# Nanobody substitutions against abscisic acid receptor PYL4

The target is PYL4, a seed-plant receptor for the hormone abscisic acid. The modelled site is a largely hydrophobic face of a helix near its C-terminus, together with the neighbouring loops.

Target sequence: MPSPLQLQRPTAAPTTTISAAATSSHKQQQQQRCLSMSDALPGYHKRKVGPGQCCSYVVQTIEAPVSVVWAVVRRFDNPQAYKHFVKSCHVVDGDGNNVGTLREVHVISGLPAARSTERLEILDDEHHVLSFRIVGGDHRLCNYRSVTTLHASGTGTGTLVIESYVVDVPAGNTREETCTFVDTIVRCNLQSLAQIAENKARASS

Starting nanobody: QLQLVESGGGLVQAGGSMRLSCAASRNIGYFIIGWHRQAPGKQRELVAKILGETTSYADSVKGRFTISRDNTKNTVYLQMNSLKVEDTAVYYCAAVASYQFRFYWGQGTQVTVSS

Predicted structure:
């Protein structure tokens, strides 16, 4: 069992979760996984999770050097390079790749046009950290915050990508529904990133 | 304005197979499509989901159920093999737009597995 966030010591693990006897424990396991993995992840992925929010993370291995992967991830002004459901992106405030930059993202959703206004919170080229927050838009992902970190794997020929997020649970949805579906989106985007970065690495060889 | 219509449910013997279909009224390539089920007296649970080529399954059905899609027919399928009495439930197709997080539900189709 992963350990929860420890906000004070020595007061220990919150084992107040509902019993997982013969009934469903998916809700409890989702929350415990999020809290436990948040504690075990690099410090950038540690975040406060309020009541009515859920959090999770996705890990993706990529067969390309960190520099190749980072060159794609770091472009806050060009999420459509790997996020296939992004139709277009334009910077509405800031210079495109500095902290505080606001971007407006238009998504392909199969519904009337949806847009998301997002602010760059961290761009650290030395440690390969990108964080952004959704601050507005025509969607139900309220107070969404994400952090993406890249780590060299093996002898420097591969990359481990970790992306974590916190988001409000929309009215009418459960935490499990929300995090399960956001994980699916994040995983899909990271799989696309892997393919693109691996293709770039092969083309450069 | 996305409509979902499930079909393919019915009565089947334990150990048997059944395929459910979820026909969508429009292109579903940009939606997360999920099959959920609700047994009598239990909460609705996600069984399988698909977005693009990415699929996932509940532990209780992994290895027995397969979700797939046919984009030319705007249809998602749930192939259910090695059915157990515990799989008896109403099965619902659901779709959610990736960024809008708005759920669209079908009417459900009954699957009954007899011993």
């Amino acid at each position: 069992m992963p350990s929860p966030l420890q906000l004070q010591r020595p007061t220990a693990a919150p084992t107040t979760t509902i019993s997982a006897a013969a009934t469903s424990s998916h809700k409890q396991q989702q929350q415990q996984r999020c809290l436990s993995m948040s504690d075990a992840l690099p410090g950038y992925h540690k975040r406060k999770v309020g009541p009515g929010q859920c959090c999770s993370y996705v890990v993706q291995t990529i067969e390309a050097p960190v520099s190749v992967v980072w060159a794609v991830v770091r472009r806050f002004d060009n999420p459509q390079a790997y996020k296939h459901f992004v139709k277009s992106c334009h910077v509405v405030d800031g210079d495109g790749n500095n902290v505080g930059t606001l971007r407006e993202v238009h998504v392909i959703s199969g519904l009337p046009a949806a847009r998301s206004t997002e602010r760059l919170e961290i761009l650290d080229d030395e440690h390969h950290v990108l964080s952004f927050r959704i601050v507005g838009g025509d969607h139900r992902l309220c107070n969404y915050r994400s952090v993406t970190t890249l780590h060299a794997s093996g002898t420097g020929t591969g990359t481990l990508v970790i992306e974590s997020y916190v988001v409000d649970v929309p009215a009418g949805n459960t935490r499990e529904e929300t995090c399960t579906f956001v994980d699916t989106i994040v995983r899909c985007n990271l799989q696309s990133l892997a393919q693109i970065a691996e293709n770039k690495a092969r083309a450069s060889s | 304005q996305l409509q979902l219509v499930e079909s393919g449910g019915g009565l089947v013997q334990a150990g048997g197979s059944m395929r459910l279909s979820c026909a969508a009224s429009r292109n579903i390539g940009y939606f997360i499509i999920g099959w959920h089920r609700q047994a009598p007296g239990k909460q609705r649970e996600l069984v399988a989901k698909i977005l693009g080529e990415t699929t996932s399954y509940a532990d209780s059905v992994k290895g027995r159920f397969t979700i797939s899609r046919d984009n030319t027919k705007n249809t998602v399928y749930l192939q259910m093999n090695s059915l157990k009495v515990e799989d008896t439930a109403v099965y619902y197709c659901a779709a959610v737009a990736s960024y809008q997080f708005r759920f669209y539900w079908g009417q459900g189709t009954q699957v009954t597995v007899s011993s």

Numbering is sequential along each chain and follows no antibody scheme. The structures and all effects on binding are a prediction model's estimates, presumably sensible but never measured. Each candidate is made from the parent, meaning the best design so far, and compared with it.

## CDR1 and CDR2 along the helix

Candidate 1 carries I32E in CDR1, and predicted binding is greatly reduced. In the parent, I32 rests against target F181 and T184 on the helix. With glutamate there, the nanobody cannot be placed reliably on the target. A likely reason is the cost of burying a charge against a nonpolar surface. The parent keeps I32.

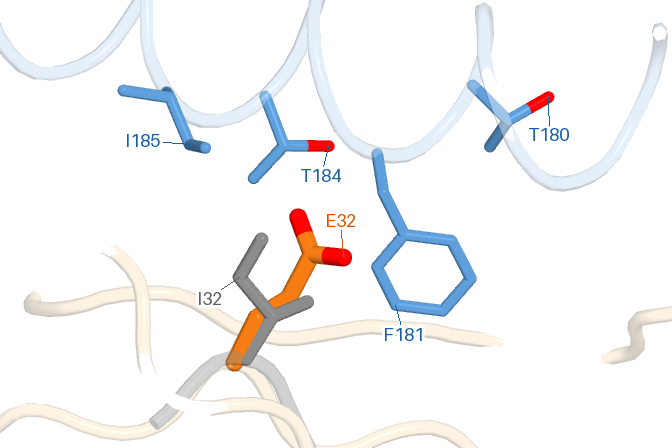
I32E is overlaid on the parent's pose near target F181 and T184, with the old side chain in gray, the new one in orange and target residues in blue. Only one of the repeated predictions is pictured each time, with dashes for its possible hydrogen bonds; the text goes by what most predictions agree on, which may be fewer bonds.

Candidate 2 carries T54Y in CDR2, and predicted affinity increases. Threonine touches target R187 and hydrogen-bonds to Q191, whereas tyrosine lies across T184, R187, C188 and Q191. The ring probably helps by covering more of the helix.

The pose also shifts. Binder K49 moves away from the like charge of target R187 and gains a hydrogen bond to T184, while binder Y99 and F101 pick up packing against target H139 and R140, respectively. These changes may share in the benefit. This candidate becomes the parent.

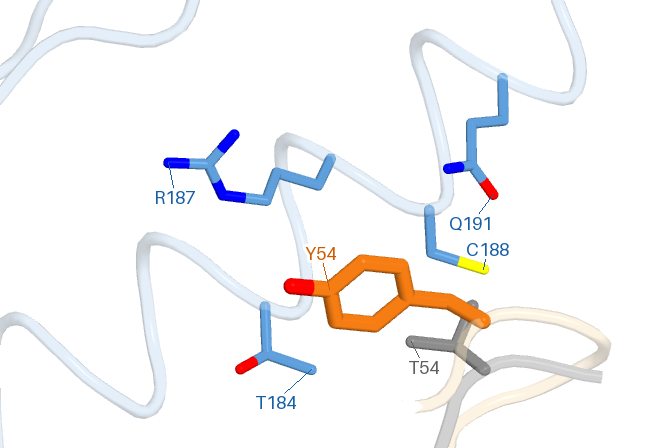
T54Y is shown with target T184, R187, C188 and Q191.

## Around target F85

With Y99F in CDR3, candidate 3 leaves predicted binding essentially unchanged. The ring still meets target V107 and L141, trades H139 for F85, and the backbone hydrogen bond with target R140 survives. The hydroxyl therefore seems dispensable here. The parent keeps Y99.

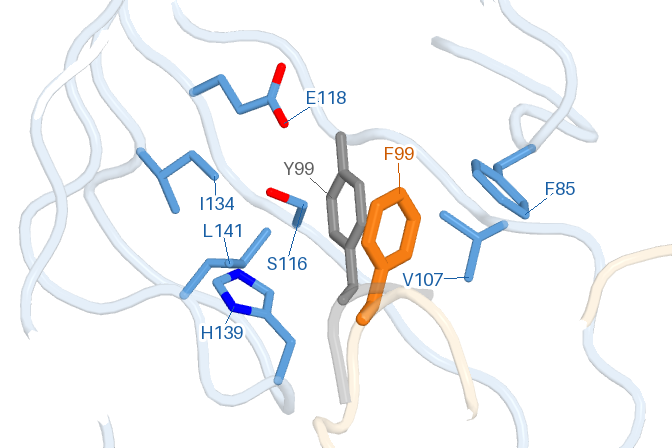
Y99F is shown among target residues including F85, V107, H139 and L141.

Candidate 4, L51F in CDR2, is about as good a predicted binder as the parent. Both side chains touch target F85, T184, I185 and C188, so the patch appears to accept a larger hydrophobic group without rewarding it. As in candidate 3, the pose shifts and binder F103 and W105 leave target P4, which suggests that this contact near the N-terminus matters little. L51 stays.

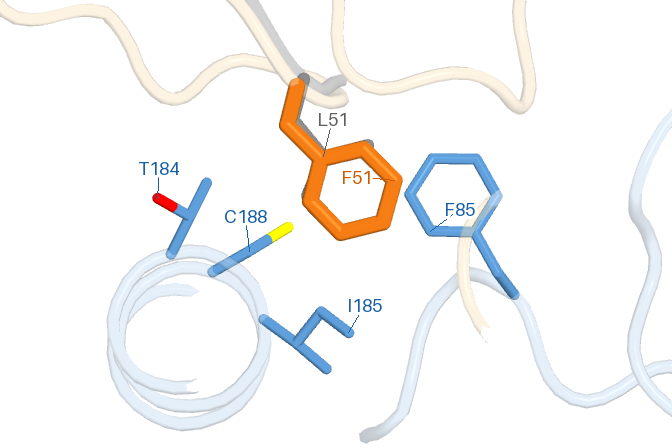
L51F is shown with target F85, T184, I185 and C188.

## The helix from F181 to Q191

Candidate 5 combines Y54V in CDR2 with F103T in CDR3, and predicted affinity decreases. Valine retains target R187 and C188 but no longer reaches T184 or Q191. Binder F103 lies against target P4 and F181, whereas threonine finds no consistent partner. Reduced coverage of the helix would fit candidate 2, but the effects of the two substitutions cannot be separated. Neither is carried forward.

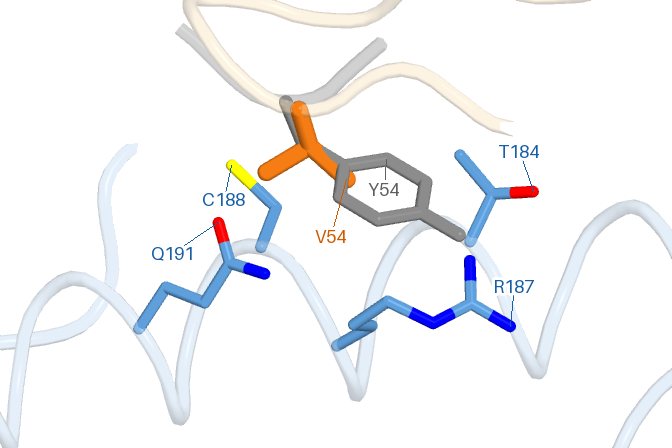
Y54V is shown with target T184, R187, C188 and Q191.

Candidate 6 makes V96I in CDR3, with no appreciable change in predicted affinity. Isoleucine sits against target F181 just as valine does, and its extra carbon reaches no new residue. The parent keeps V96.

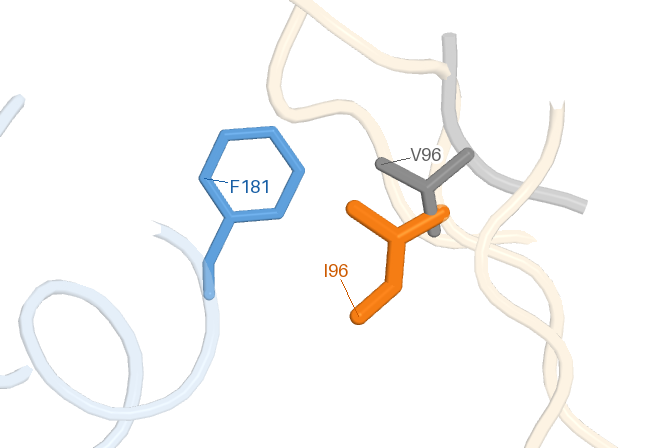
V96I is shown beside target F181.

Candidate 7 makes V96L and is a poorer predicted binder. Leucine also touches target F181, but in the shifted pose binder Y99 loses target H139, binder F103 loses target P4, and binder W105 gains target P10. Valine and isoleucine both branch at the beta carbon, while leucine branches farther out. That shape may fit less well and displace the rest of CDR3. V96 again stays.

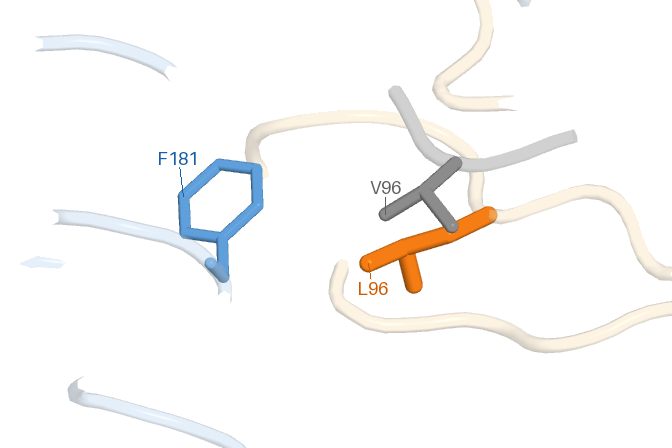
V96L is shown beside target F181.

## CDR1 between the loops and the helix

For candidate 8, Y30V, predicted binding is about the same. Valine preserves the tyrosine's contacts with target F85 and I108 and adds S109. A smaller hydrophobic side chain apparently suffices in this parent, but the substitution is not kept.

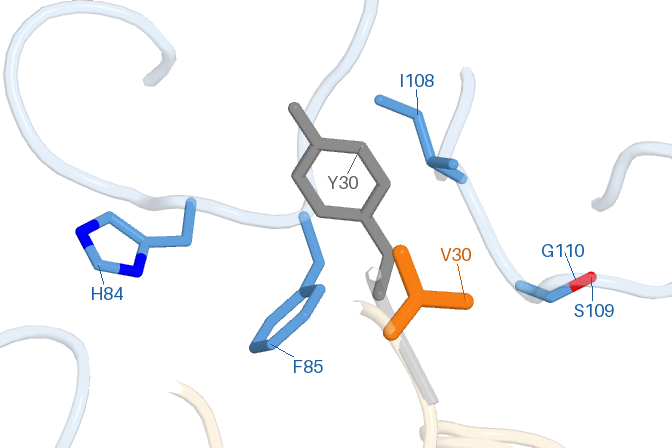
Y30V is shown with target H84, F85, I108, S109 and G110.

Candidate 9 introduces I32M, and predicted affinity holds roughly level. Methionine covers target F181 and T184 as isoleucine does, while binder F101 exchanges packing against target R140 and L141 for N173. Together with I32E, this suggests that nonpolar character matters more than exact shape at position 32. I32 remains.

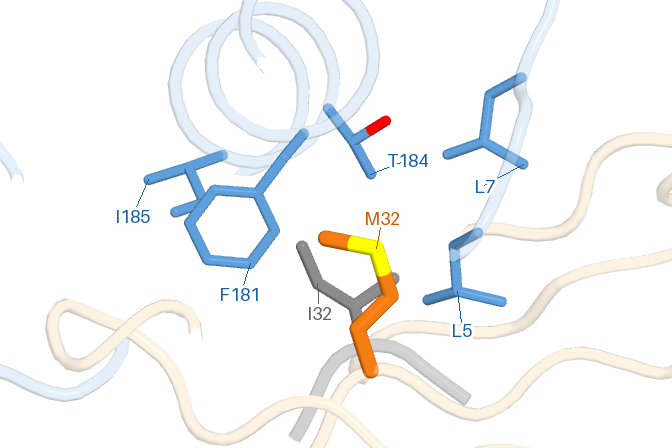
I32M is shown with target F181, T184 and I185, along with L5 and L7.

## CDR3 beside target F181 and I185

Candidate 10 pairs F103I with Y104T, and predicted affinity decreases sharply. In the parent, F103 contacts target P4 and F181, and Y104 only grazes target L111. The variant has no dependable pose, so there are no new contacts to explain the loss. Removing adjacent aromatic residues might disturb the shape of CDR3, though neither substitution can be blamed alone. The parent stands.

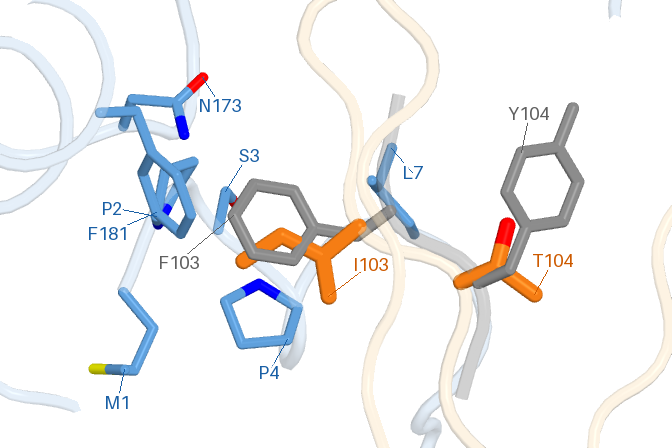
F103I and Y104T are overlaid on the parent's pose, with target residues including P4, N173 and F181.

Candidate 11 pairs S98A with F103T, and predicted binding is greatly improved. Serine only brushes target S109 and I185, while alanine settles against I185. Threonine at 103 gives up target P4 and keeps just a slight touch on F181. In the shifted pose, the backbone of binder F101 gains a hydrogen bond to target N173.

Removing a hydroxyl beside a hydrophobic surface may help, and a smaller residue at 103 may let the loop reseat. F103T also appears in the poorer candidate 5 and is never tested alone, so the credit belongs to the pair. Both substitutions enter the parent.

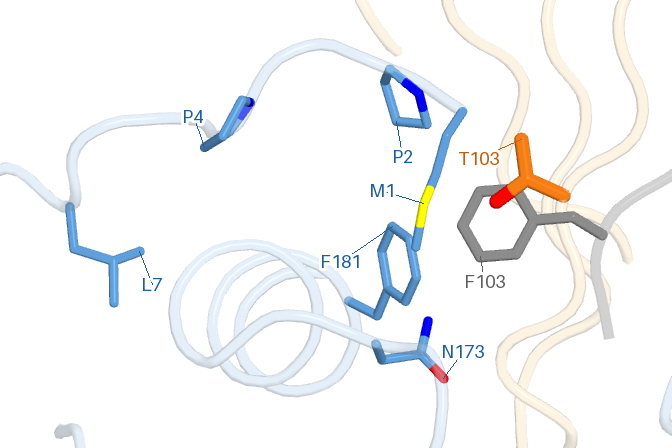
F103T is shown with target residues including P4, N173 and F181.

## The outer edge of CDR2

Candidate 12, S56D, is a better predicted binder. Neither serine nor aspartate makes lasting contact with the target. Elsewhere, binder L51 trades target I185 for H84, and binder A98 gains target F85. These small rearrangements do not clearly explain the gain, which may be indirect. D56 is carried forward.

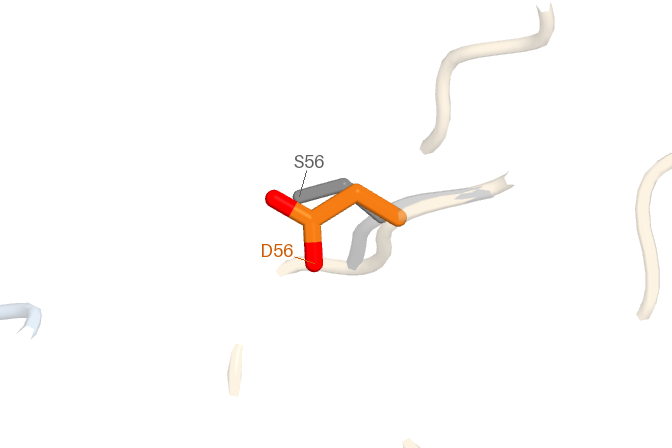
S56D is shown with no target residue near enough to draw.

## CDR1 and CDR3 at the target loops

Candidate 13 joins Y30S in CDR1 to F101Y in CDR3 and is a far poorer predicted binder. The parent's Y30 lies against target H84, F85, I108 and S109. Its F101 nestles among target R140, L141, P170, T178, F181 and V182. No trustworthy pose emerges for the variant. Serine may sacrifice hydrophobic packing, or the added hydroxyl at 101 may not suit its mostly nonpolar surroundings, and both could contribute. The pair is dropped.

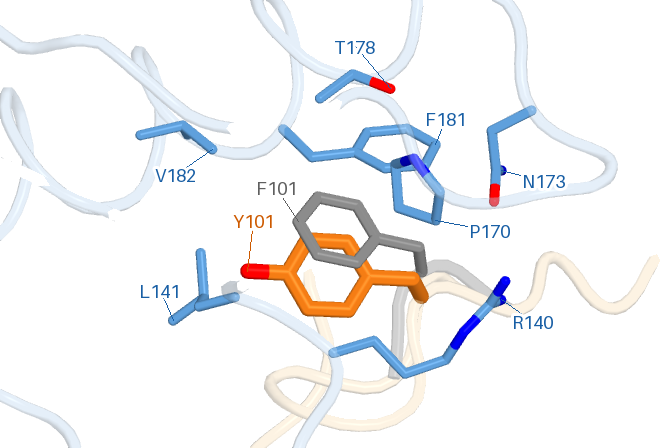
F101Y is overlaid on the parent's pose among target R140, L141, P170, N173, T178, F181 and V182.

Candidate 14 carries A98F, and predicted binding is effectively unchanged. Alanine touches target F85 and I185, while phenylalanine keeps I185 and reaches L141, F181 and V182. There seems to be room for the ring, but the broader contact brings no net predicted benefit. A98 stays.

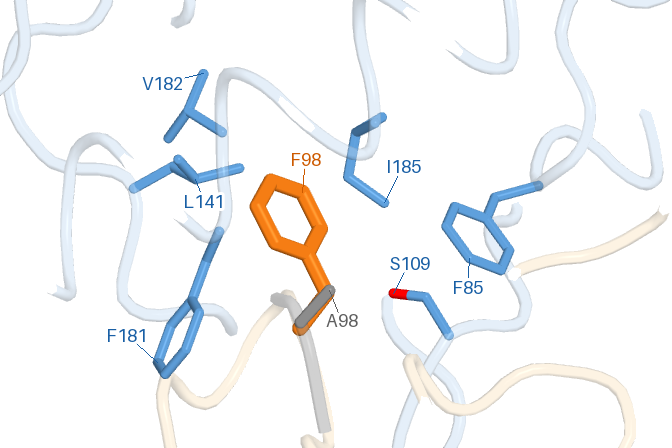
A98F is shown with target F85, S109, L141, F181, V182 and I185.

With Y30W in candidate 15, predicted affinity decreases steeply. Tryptophan keeps target F85 and I108, loses H84 and S109, and gains G110. Losing H84 is unlikely to be the whole cause, since candidate 14 loses that contact without penalty. Given that valine is tolerated in an earlier parent, the indole may simply be too bulky to sit well between these loops. The parent keeps Y30.

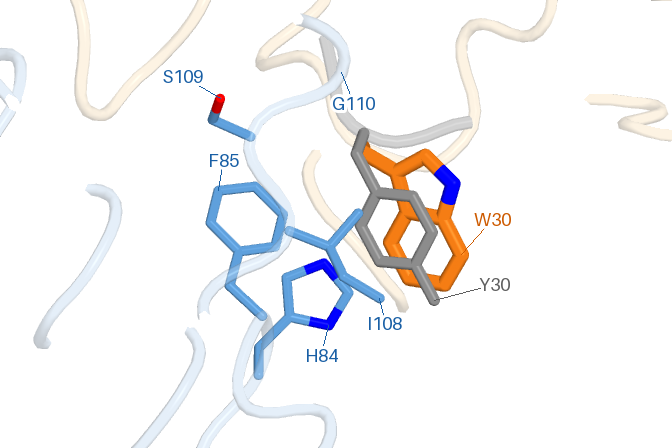
Y30W is shown with target H84, F85, I108, S109 and G110.

## The whole interface

The best design overall is candidate 12, which carries T54Y, S56D, S98A and F103T. It is a far better predicted binder than the starting nanobody, and its interface is modelled with confidence.

Final nanobody: QLQLVESGGGLVQAGGSMRLSCAASRNIGYFIIGWHRQAPGKQRELVAKILGEYTDYADSVKGRFTISRDNTKNTVYLQMNSLKVEDTAVYYCAAVAAYQFRTYWGQGTQVTVSS

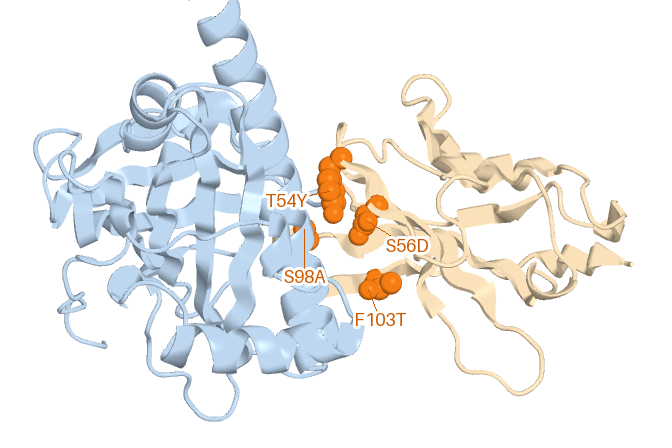
The final complex shows the target in pale blue and the binder in pale orange, with side chains that differ from the start as orange spheres.

The predictions favor a binder that covers the PYL4 helix with well-fitted hydrophobic side chains and reaches into the adjoining loops. On the helix, they favor tyrosine at binder position 54 across target T184 to Q191, with binder K49 hydrogen-bonding to T184. Target F181 suits a nonpolar residue at binder position 32 and a beta-branched one at 96. Either leucine or phenylalanine serves at binder position 51.

At the loops, the favored binder has tyrosine or valine at 30, an aromatic ring at 99 and phenylalanine at 101, with CDR3 backbone hydrogen bonds to target R140 and N173. Binder A98 and T103 are favored as a pair, and D56 helps without steady target contact.

The predictions argue against glutamate at binder position 32, leucine at 96 and tryptophan at 30. They also disfavor the combinations Y54V with F103T, F103I with Y104T, and Y30S with F101Y. Extra bulk at 51 or 98 is tolerated but earns no gain in predicted affinity.